# Nanobody design against a Streptomyces antibiotic biosynthesis monooxygenase

Target, antibiotic biosynthesis monooxygenase from Streptomyces: MSGDEHDEPVLTLMWEARAGEGRGDDLLAWARPRAAALRSGRTAPLRTELFRAPPDRVLCLTWWRAEEGAELPELPEPPAELSGRAVHRWRFASVEVWDGDSPAGG

Starting nanobody (VHH), numbered sequentially along the chain: QVQLVESGGGLVQAGGSLRLSCAASGIILSIDNMAWYRQDPGKQRALVARIDSNGNTVYDDSVKGRFTISRDNAKNTVHLQMNSLKPEDTAVYYCNAFSFSTLKDYWGQGTQVTVSS

Modelled complex:
């Protein structure tokens, strides 16, 4: 095969939620252990990151080596008492990476 | 070229231990994850253990408490201490490194681990 590297793409799954007014810290505390535990059988994400933004927003990004369209675990909807709206979910394929410096920092 | 070289495989009795080692060499990129995978005949490679550059680890449930992954970032080496080995641990084990800078996985050639009862 001429490609030499038959790697599946790197997919980025976005989970973005907004808490009820004033409940952002509670939403983050709810999300944190669930994000840390994400996996599918013997598959784990390459990286998981959690973010917060005022007011009351939490973003979880996970990166996976997987075929586009693969079924991958996602955070569930938060409990109704924490949720300000339905979670926004998107799936991306990573296309290109540019660092501010070289990969080794130099 | 990045090259991963595994060592430490072999034949061992059930209940025994092995220590796998893997060193990355060549043009060294920023390596984010290092890992060990296993492959059974006719199956896809499956993650056994992974460690990121901060020391955070992931283990397959079947090896938790028996296997320990560790890493030396300065030398780009990863180790898998395999204790309390069982016949079902028999497989070819592959060293893996992943870099977000390239979005590429790098693989070793594999080392056979055979656990006899």
């Amino acid at each position: 095969m001429s490609g030499d590297e038959h790697d599946e793409p790197v997919l980025t799954l976005m989970w973005e939620a907004r808490a009820g007014e004033g409940r952002g810290d509670d939403l983050l505390a709810w999300a944190r252990p669930r994000a840390a535990a994400l996996r599918s059988g013997r598959t784990a994400p390459l990286r998981t990151e959690l973010f917060r933004a005022p007011p009351d927003r939490v973003l979880c990004l996970t990166w996976w080596r997987a075929e586009e369209g693969a079924e991958l675990p996602e955070l569930p909807e938060p409990p109704a008492e924490l949720s300000g709206r339905a979670v926004h979910r998107w799936r991306f394929a990573s296309v290109e990476v540019w660092d501010g410096d070289s990969p080794a920092g130099g | 070229q990045v090259q991963l070289v595994e060592s430490g495989g072999g034949l061992v009795q059930a209940g025994g231990s092995l220590r796998l080692s893997c060193a990355a060499s060549g043009i060294i990129l920023s390596i984010d994850n290092m890992a060990w995978y296993r492959q059974d005949p006719g199956k896809q490679r499956a993650l056994v253990a992974r460690i990121d550059s901060n020391g955070n680890t992931v283990y397959d449930d079947s090896v938790k408490g028996r296997f320990t992954i560790s890493r030396d970032n300065a030398k780009n080496t990863v180790h898998l201490q395999m204790n309390s080995l069982k016949p079902e641990d028999t497989a070819v084990y592959y060293c893996n490194a992943f870099s977000f800078s390239t979005l590429k996985d790098y693989w070793g050639q594999g080392t056979q681990v055979t656990v006899s009862s």

All structures and outcomes here are computed predictions for the binding interface, not measurements.

Step 1. V58W, in CDR2, gave a poorer predicted binder than the starting design. Neither version had a reliable placement on the target, so the effect of the large indole ring could not be traced to contacts. The starting design remained the running best.

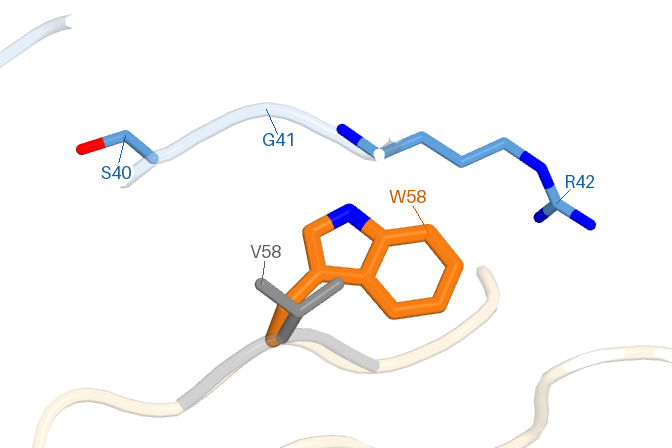
V58W near target S40, G41 and R42, with the old binder laid onto the new pose, the old side chain in gray, the new one in orange and target residues in blue. These views use one predicted model apiece and draw its polar contacts as dashes; a bond that most other predictions lack is treated as absent in the text.

Step 2. With N33F in CDR1, predicted affinity fell. A small polar amide became an aromatic ring, but the binding mode stayed uncertain and offered no explanation. The substitution was dropped.

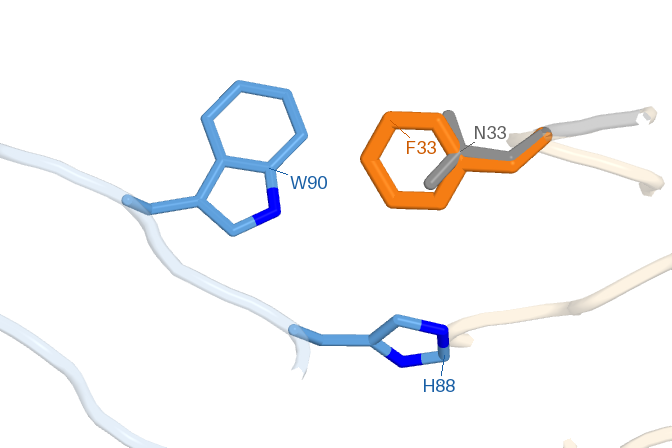
N33F near target H88 and W90, with the old binder laid onto the new pose.

Step 3. The CDR3 variant D105Y was predicted to bind worse than the starting design. It traded a negative charge for a phenol ring, again without a dependable model of the complex, and was not kept.

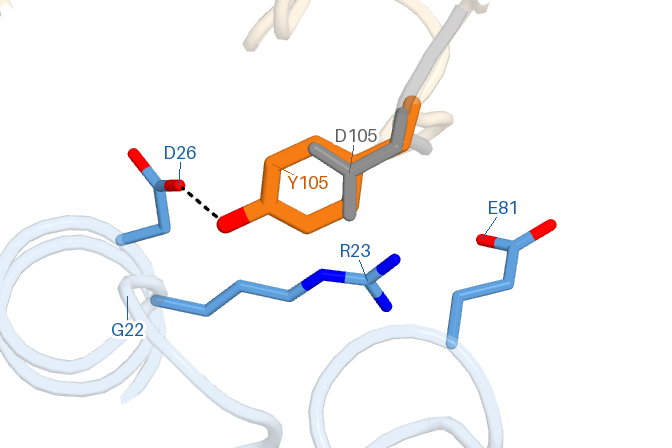
D105Y near target G22, R23, D26 and E81, with the old binder laid onto the new pose.

Step 4. R50K/L103A, in CDR2 and CDR3, was predicted to destabilize the complex. The pair kept the positive charge at 50 and trimmed the side chain at 103. With the placement still unresolved, neither could be blamed, and both were discarded.

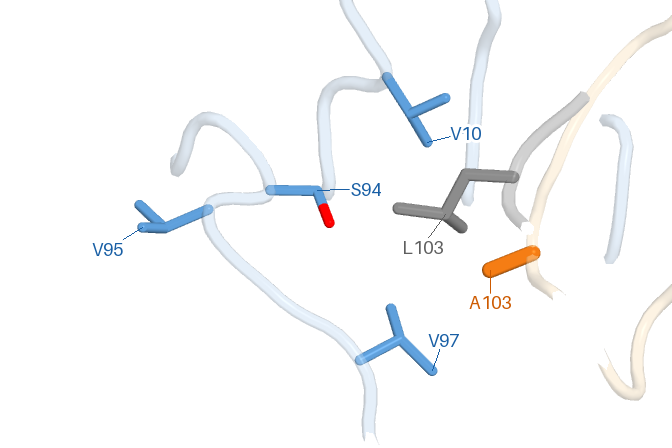
L103A near target V10, S94, V95 and V97.

Step 5. Predicted affinity fell with S30I in CDR1. There were no trustworthy contacts for either the serine or the greasier isoleucine, and the starting design stayed the running best.

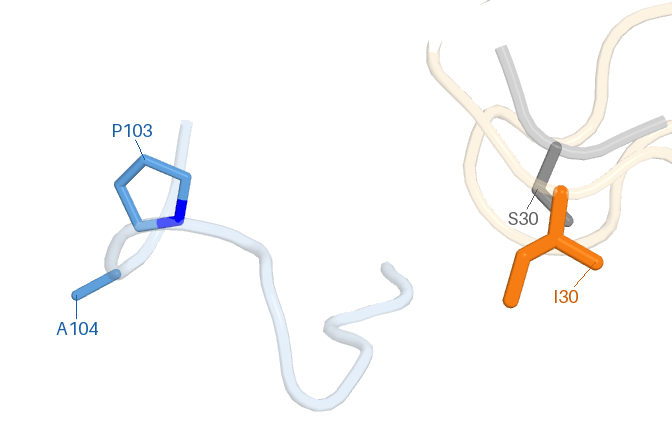
S30I near target P103 and A104.

Step 6. V58W/L103R made a better predicted binder and became the running best. The nanobody now had a well-defined position on the target. Its W58 lay against target S40, G41 and R42, where a helix runs into a loop. Its R103 hydrogen-bonded to the backbone of target S94 and V95 and rested against V97. Arginine suits such a site because its long stem can cover nonpolar surface while its tip donates hydrogen bonds. Since V58W alone had lost in step 1, the gain appeared to need R103, although L103R was not tested alone.

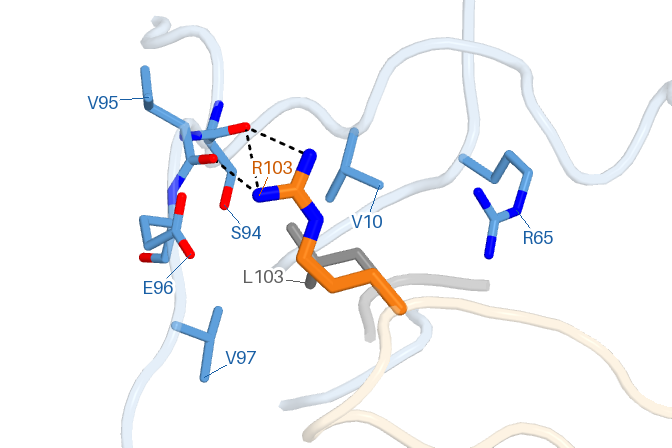
L103R with target V10, R65, S94, V95, E96 and V97.

Step 7. N33L/D52Y/F100L, one substitution in each CDR, was predicted to stabilize the complex, and all three were carried forward. The binder's N33 had hydrogen-bonded to target R39 and the P45 backbone, whereas L33 only grazed L46 and R65. Binder D52 had formed a salt bridge with R39. Y52 gave that up but lay against R39 and L46 and made its own hydrogen bond to the P45 backbone. Binder L100 kept the phenylalanine's contacts with target R47 and W63 and touched L46 instead of V97.

The nanobody also shifted, so that its N96 hydrogen-bonded to target R65 and its F98 and R103 reached V10. Better coverage of the hydrophobic L46 may have outweighed the lost salt bridge, but no single substitution could be credited.

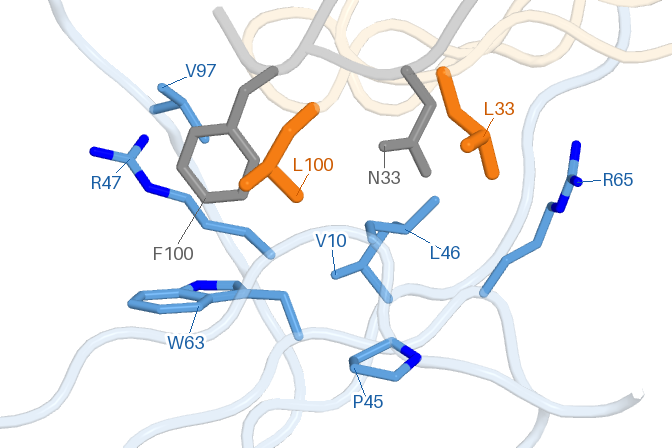
F100L and N33L with target V10, P45, L46, R47, W63, R65 and V97.

Step 8. Y52F/R103D/D105K was predicted to bind much worse, and the running best was unchanged. The variant could no longer be placed with confidence. Binder F52 lacked the hydroxyl that had presumably bonded to the target P45 backbone. D103 could not donate arginine's side-chain hydrogen bonds to S94 and V95, and K105 put a positive charge where aspartate had paired with target R65. Any of these could have contributed.

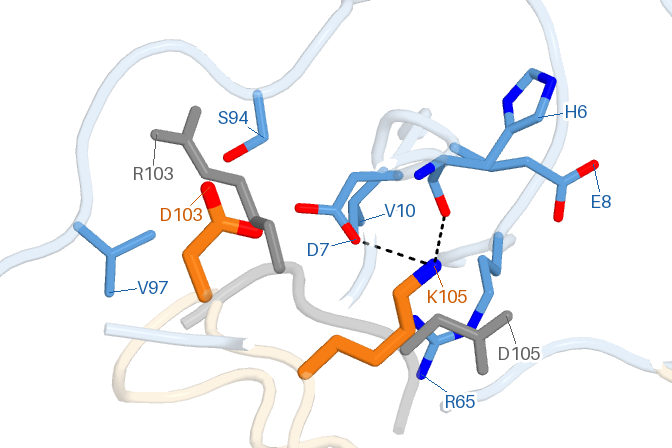
R103D and D105K with target H6, D7, E8, V10, R65, S94 and V97.

Step 9. W58Y lowered predicted affinity, so W58 stayed. The tryptophan had covered target S40, G41 and R42 and hydrogen-bonded to the backbone of S40 and G41. Tyrosine touched only G41 and R42 and bonded to R42 instead. Elsewhere, binder D32 gained a salt bridge with target R47, while Y52 lost contact with L46 and F98 with R65. The broader indole, with its NH donor, seemed to fit this helix end better.

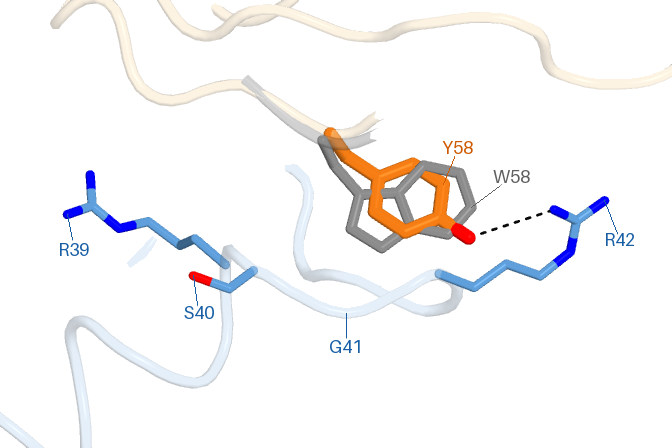
W58Y with target R39, S40, G41 and R42.

Step 10. R103L produced a much poorer predicted binder and was rejected. In the running best, R103 touched target V10, S94, V95 and V97, hydrogen-bonded to the backbone of S94 and V95, and paired main chain to main chain with E8. Restoring leucine left the binding mode uncertain. This substitution isolated the importance of R103 and suggested that hydrophobic contact was not enough there.

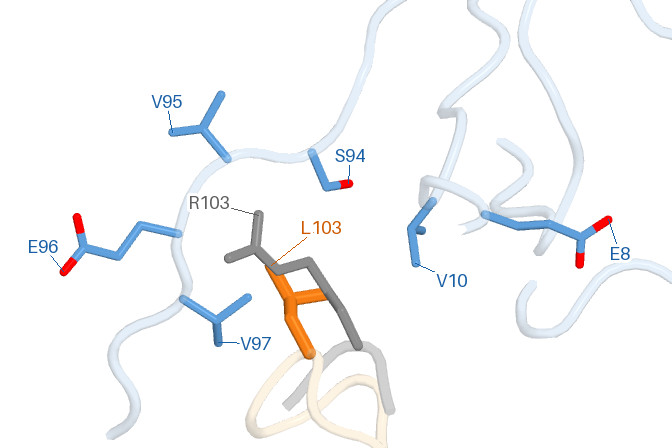
R103L with target E8, V10, S94, V95, E96 and V97.

Step 11. Predicted affinity fell sharply with R103W, and the arginine was retained. The model again failed to settle on a placement. Tryptophan offers bulk and an NH donor, but it probably could not match arginine's flexible reach and charged tip at the target's S94–V97 loop.

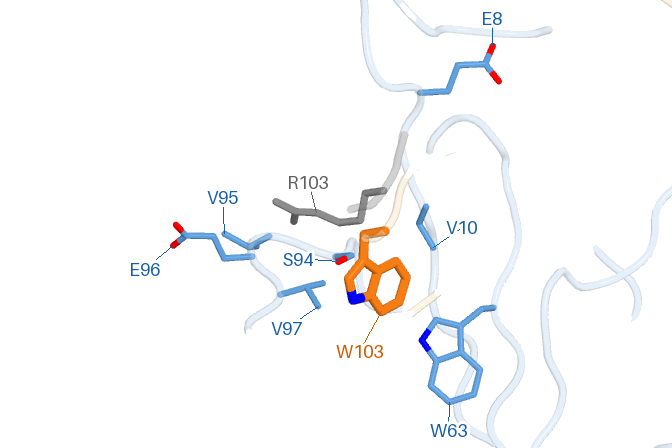
R103W with target E8, V10, W63, S94, V95, E96 and V97.

Step 12. R50L/Y52A/Y106N, spanning CDR2 and CDR3, was predicted to destabilize the complex greatly and was discarded. Binder R50 had hydrogen-bonded to the backbone of target R39, G41 and R42, which a leucine side chain cannot do. Alanine removed the ring that had met R39 and L46, and asparagine replaced the ring that had touched target E5. No reliable complex remained, and the effects could not be separated.

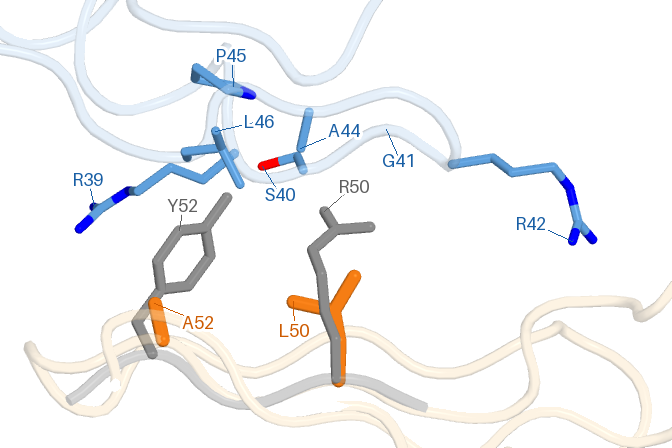
R50L and Y52A with target R39, S40, G41, R42, A44, P45 and L46, the variant laid onto the earlier design's pose.

Step 13. The D105E variant was predicted to bind better and became the running best. Like aspartate, the binder's glutamate formed a salt bridge with target R65, made a main-chain hydrogen bond with H6, and sat close to the like-charged E8. It no longer packed against R65. The longer side chain may have placed its charge more comfortably, but the contacts did not explain the gain.

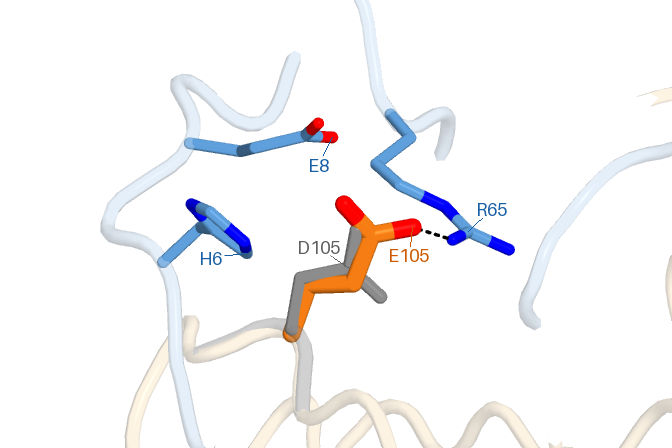
D105E with target H6, E8 and R65.

Step 14. W58F/Y106Q caused a large fall in predicted affinity, and neither substitution was kept. Binder F58 still touched target G41 and R42 but lost both the contact with S40 and the hydrogen bond to its backbone. Q106 made no consistent contact, whereas Y106 had rested on target E5, and the nanobody shifted. The loss at S40 echoed step 9, although the change at 106 may also have mattered.

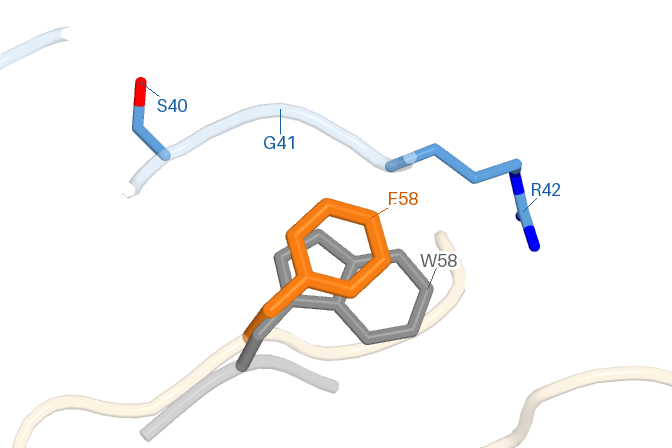
W58F with target S40, G41 and R42.

Step 15. R50Y/L100T gave a much poorer predicted binder, leaving the running best in place. Its position on the target was uncertain. Binder Y50 probably could not reproduce arginine's hydrogen bonds to the backbone of target R39, G41 and R42. T100 was smaller and more polar than the leucine that had covered V10, L46, R47 and W63. Either loss was a plausible cause.

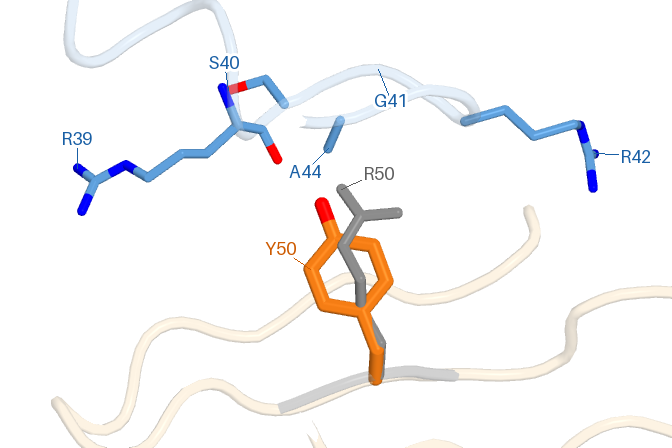
R50Y with target R39, S40, G41, R42 and A44, the variant laid onto the earlier design's pose.

Step 16. F98N, in CDR3, raised predicted affinity greatly and was kept. The phenylalanine had pressed against target E8, V10, L46 and R65. Asparagine retained the L46 contact and hydrogen-bonded to R65. The nanobody shifted, and the backbones of its R103 and K104 also bonded to R65. Meanwhile, binder L100 and R103 lost contact with V10, and W58 no longer lay against S40, though it still bonded to its backbone. The smaller, polar residue probably let CDR3 close around R65, a gain that outweighed the lost packing.

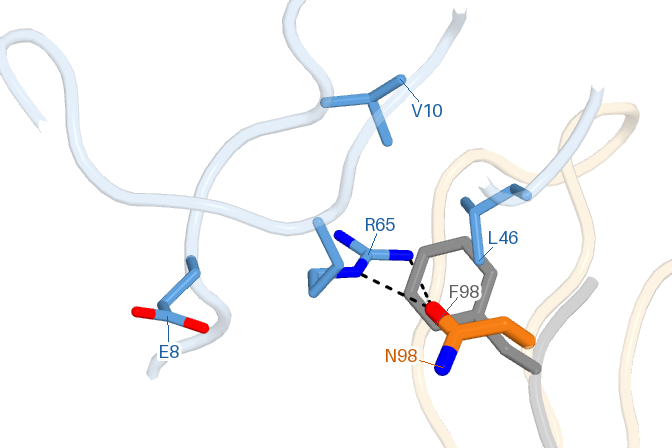
F98N with target E8, V10, L46 and R65.

The best design overall carried N33L/D52Y/V58W/F98N/F100L/L103R/D105E. It had a confidently modelled interface and was predicted to bind far better than the starting design.

Final sequence: QVQLVESGGGLVQAGGSLRLSCAASGIILSIDLMAWYRQDPGKQRALVARIYSNGNTWYDDSVKGRFTISRDNAKNTVHLQMNSLKPEDTAVYYCNANSLSTRKEYWGQGTQVTVSS

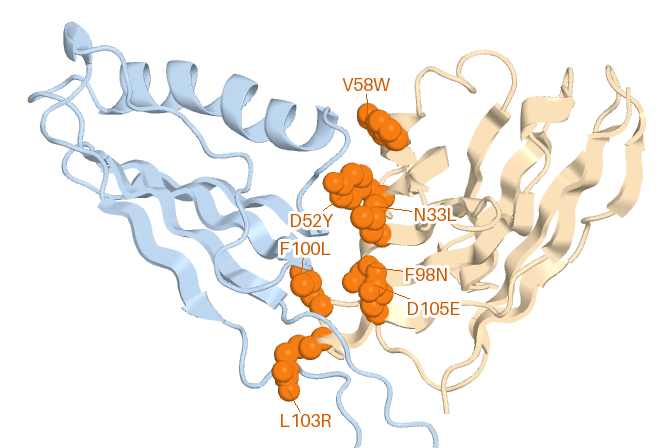
The whole final complex, with the target in pale blue, the binder in pale orange and side chains that differ from the start as orange spheres.

For this target, the predictions favored hydrogen-bond donors facing exposed backbone. The clearest case was arginine at binder position 103, against the target's S94–V97 loop. At the R39–R42 helix end, they favored tryptophan at 58, alongside R50 and a salt bridge from the framework residue D60 to target R42. The target's L46, R47 and W63 patch took leucine at 100, while binder L33 and Y52 also covered L46 and Y52 bonded to the P45 backbone. Support for positions 33, 50, 52 and 100 came from contacts and combined substitutions, so it was less direct.

Around target R65, the predictions favored a small polar amide at binder 98 and glutamate over aspartate at 105, although E105 stayed near target E8 and no longer showed its salt bridge in the final model. They argued against leucine or tryptophan at 103, smaller aromatic rings at 58 and a bulky phenylalanine at 98. Less conclusively, they also argued against replacing R50, removing the hydroxyl or ring of Y52, putting threonine at 100, reversing the charge at 103 or 105, and losing the ring at 106.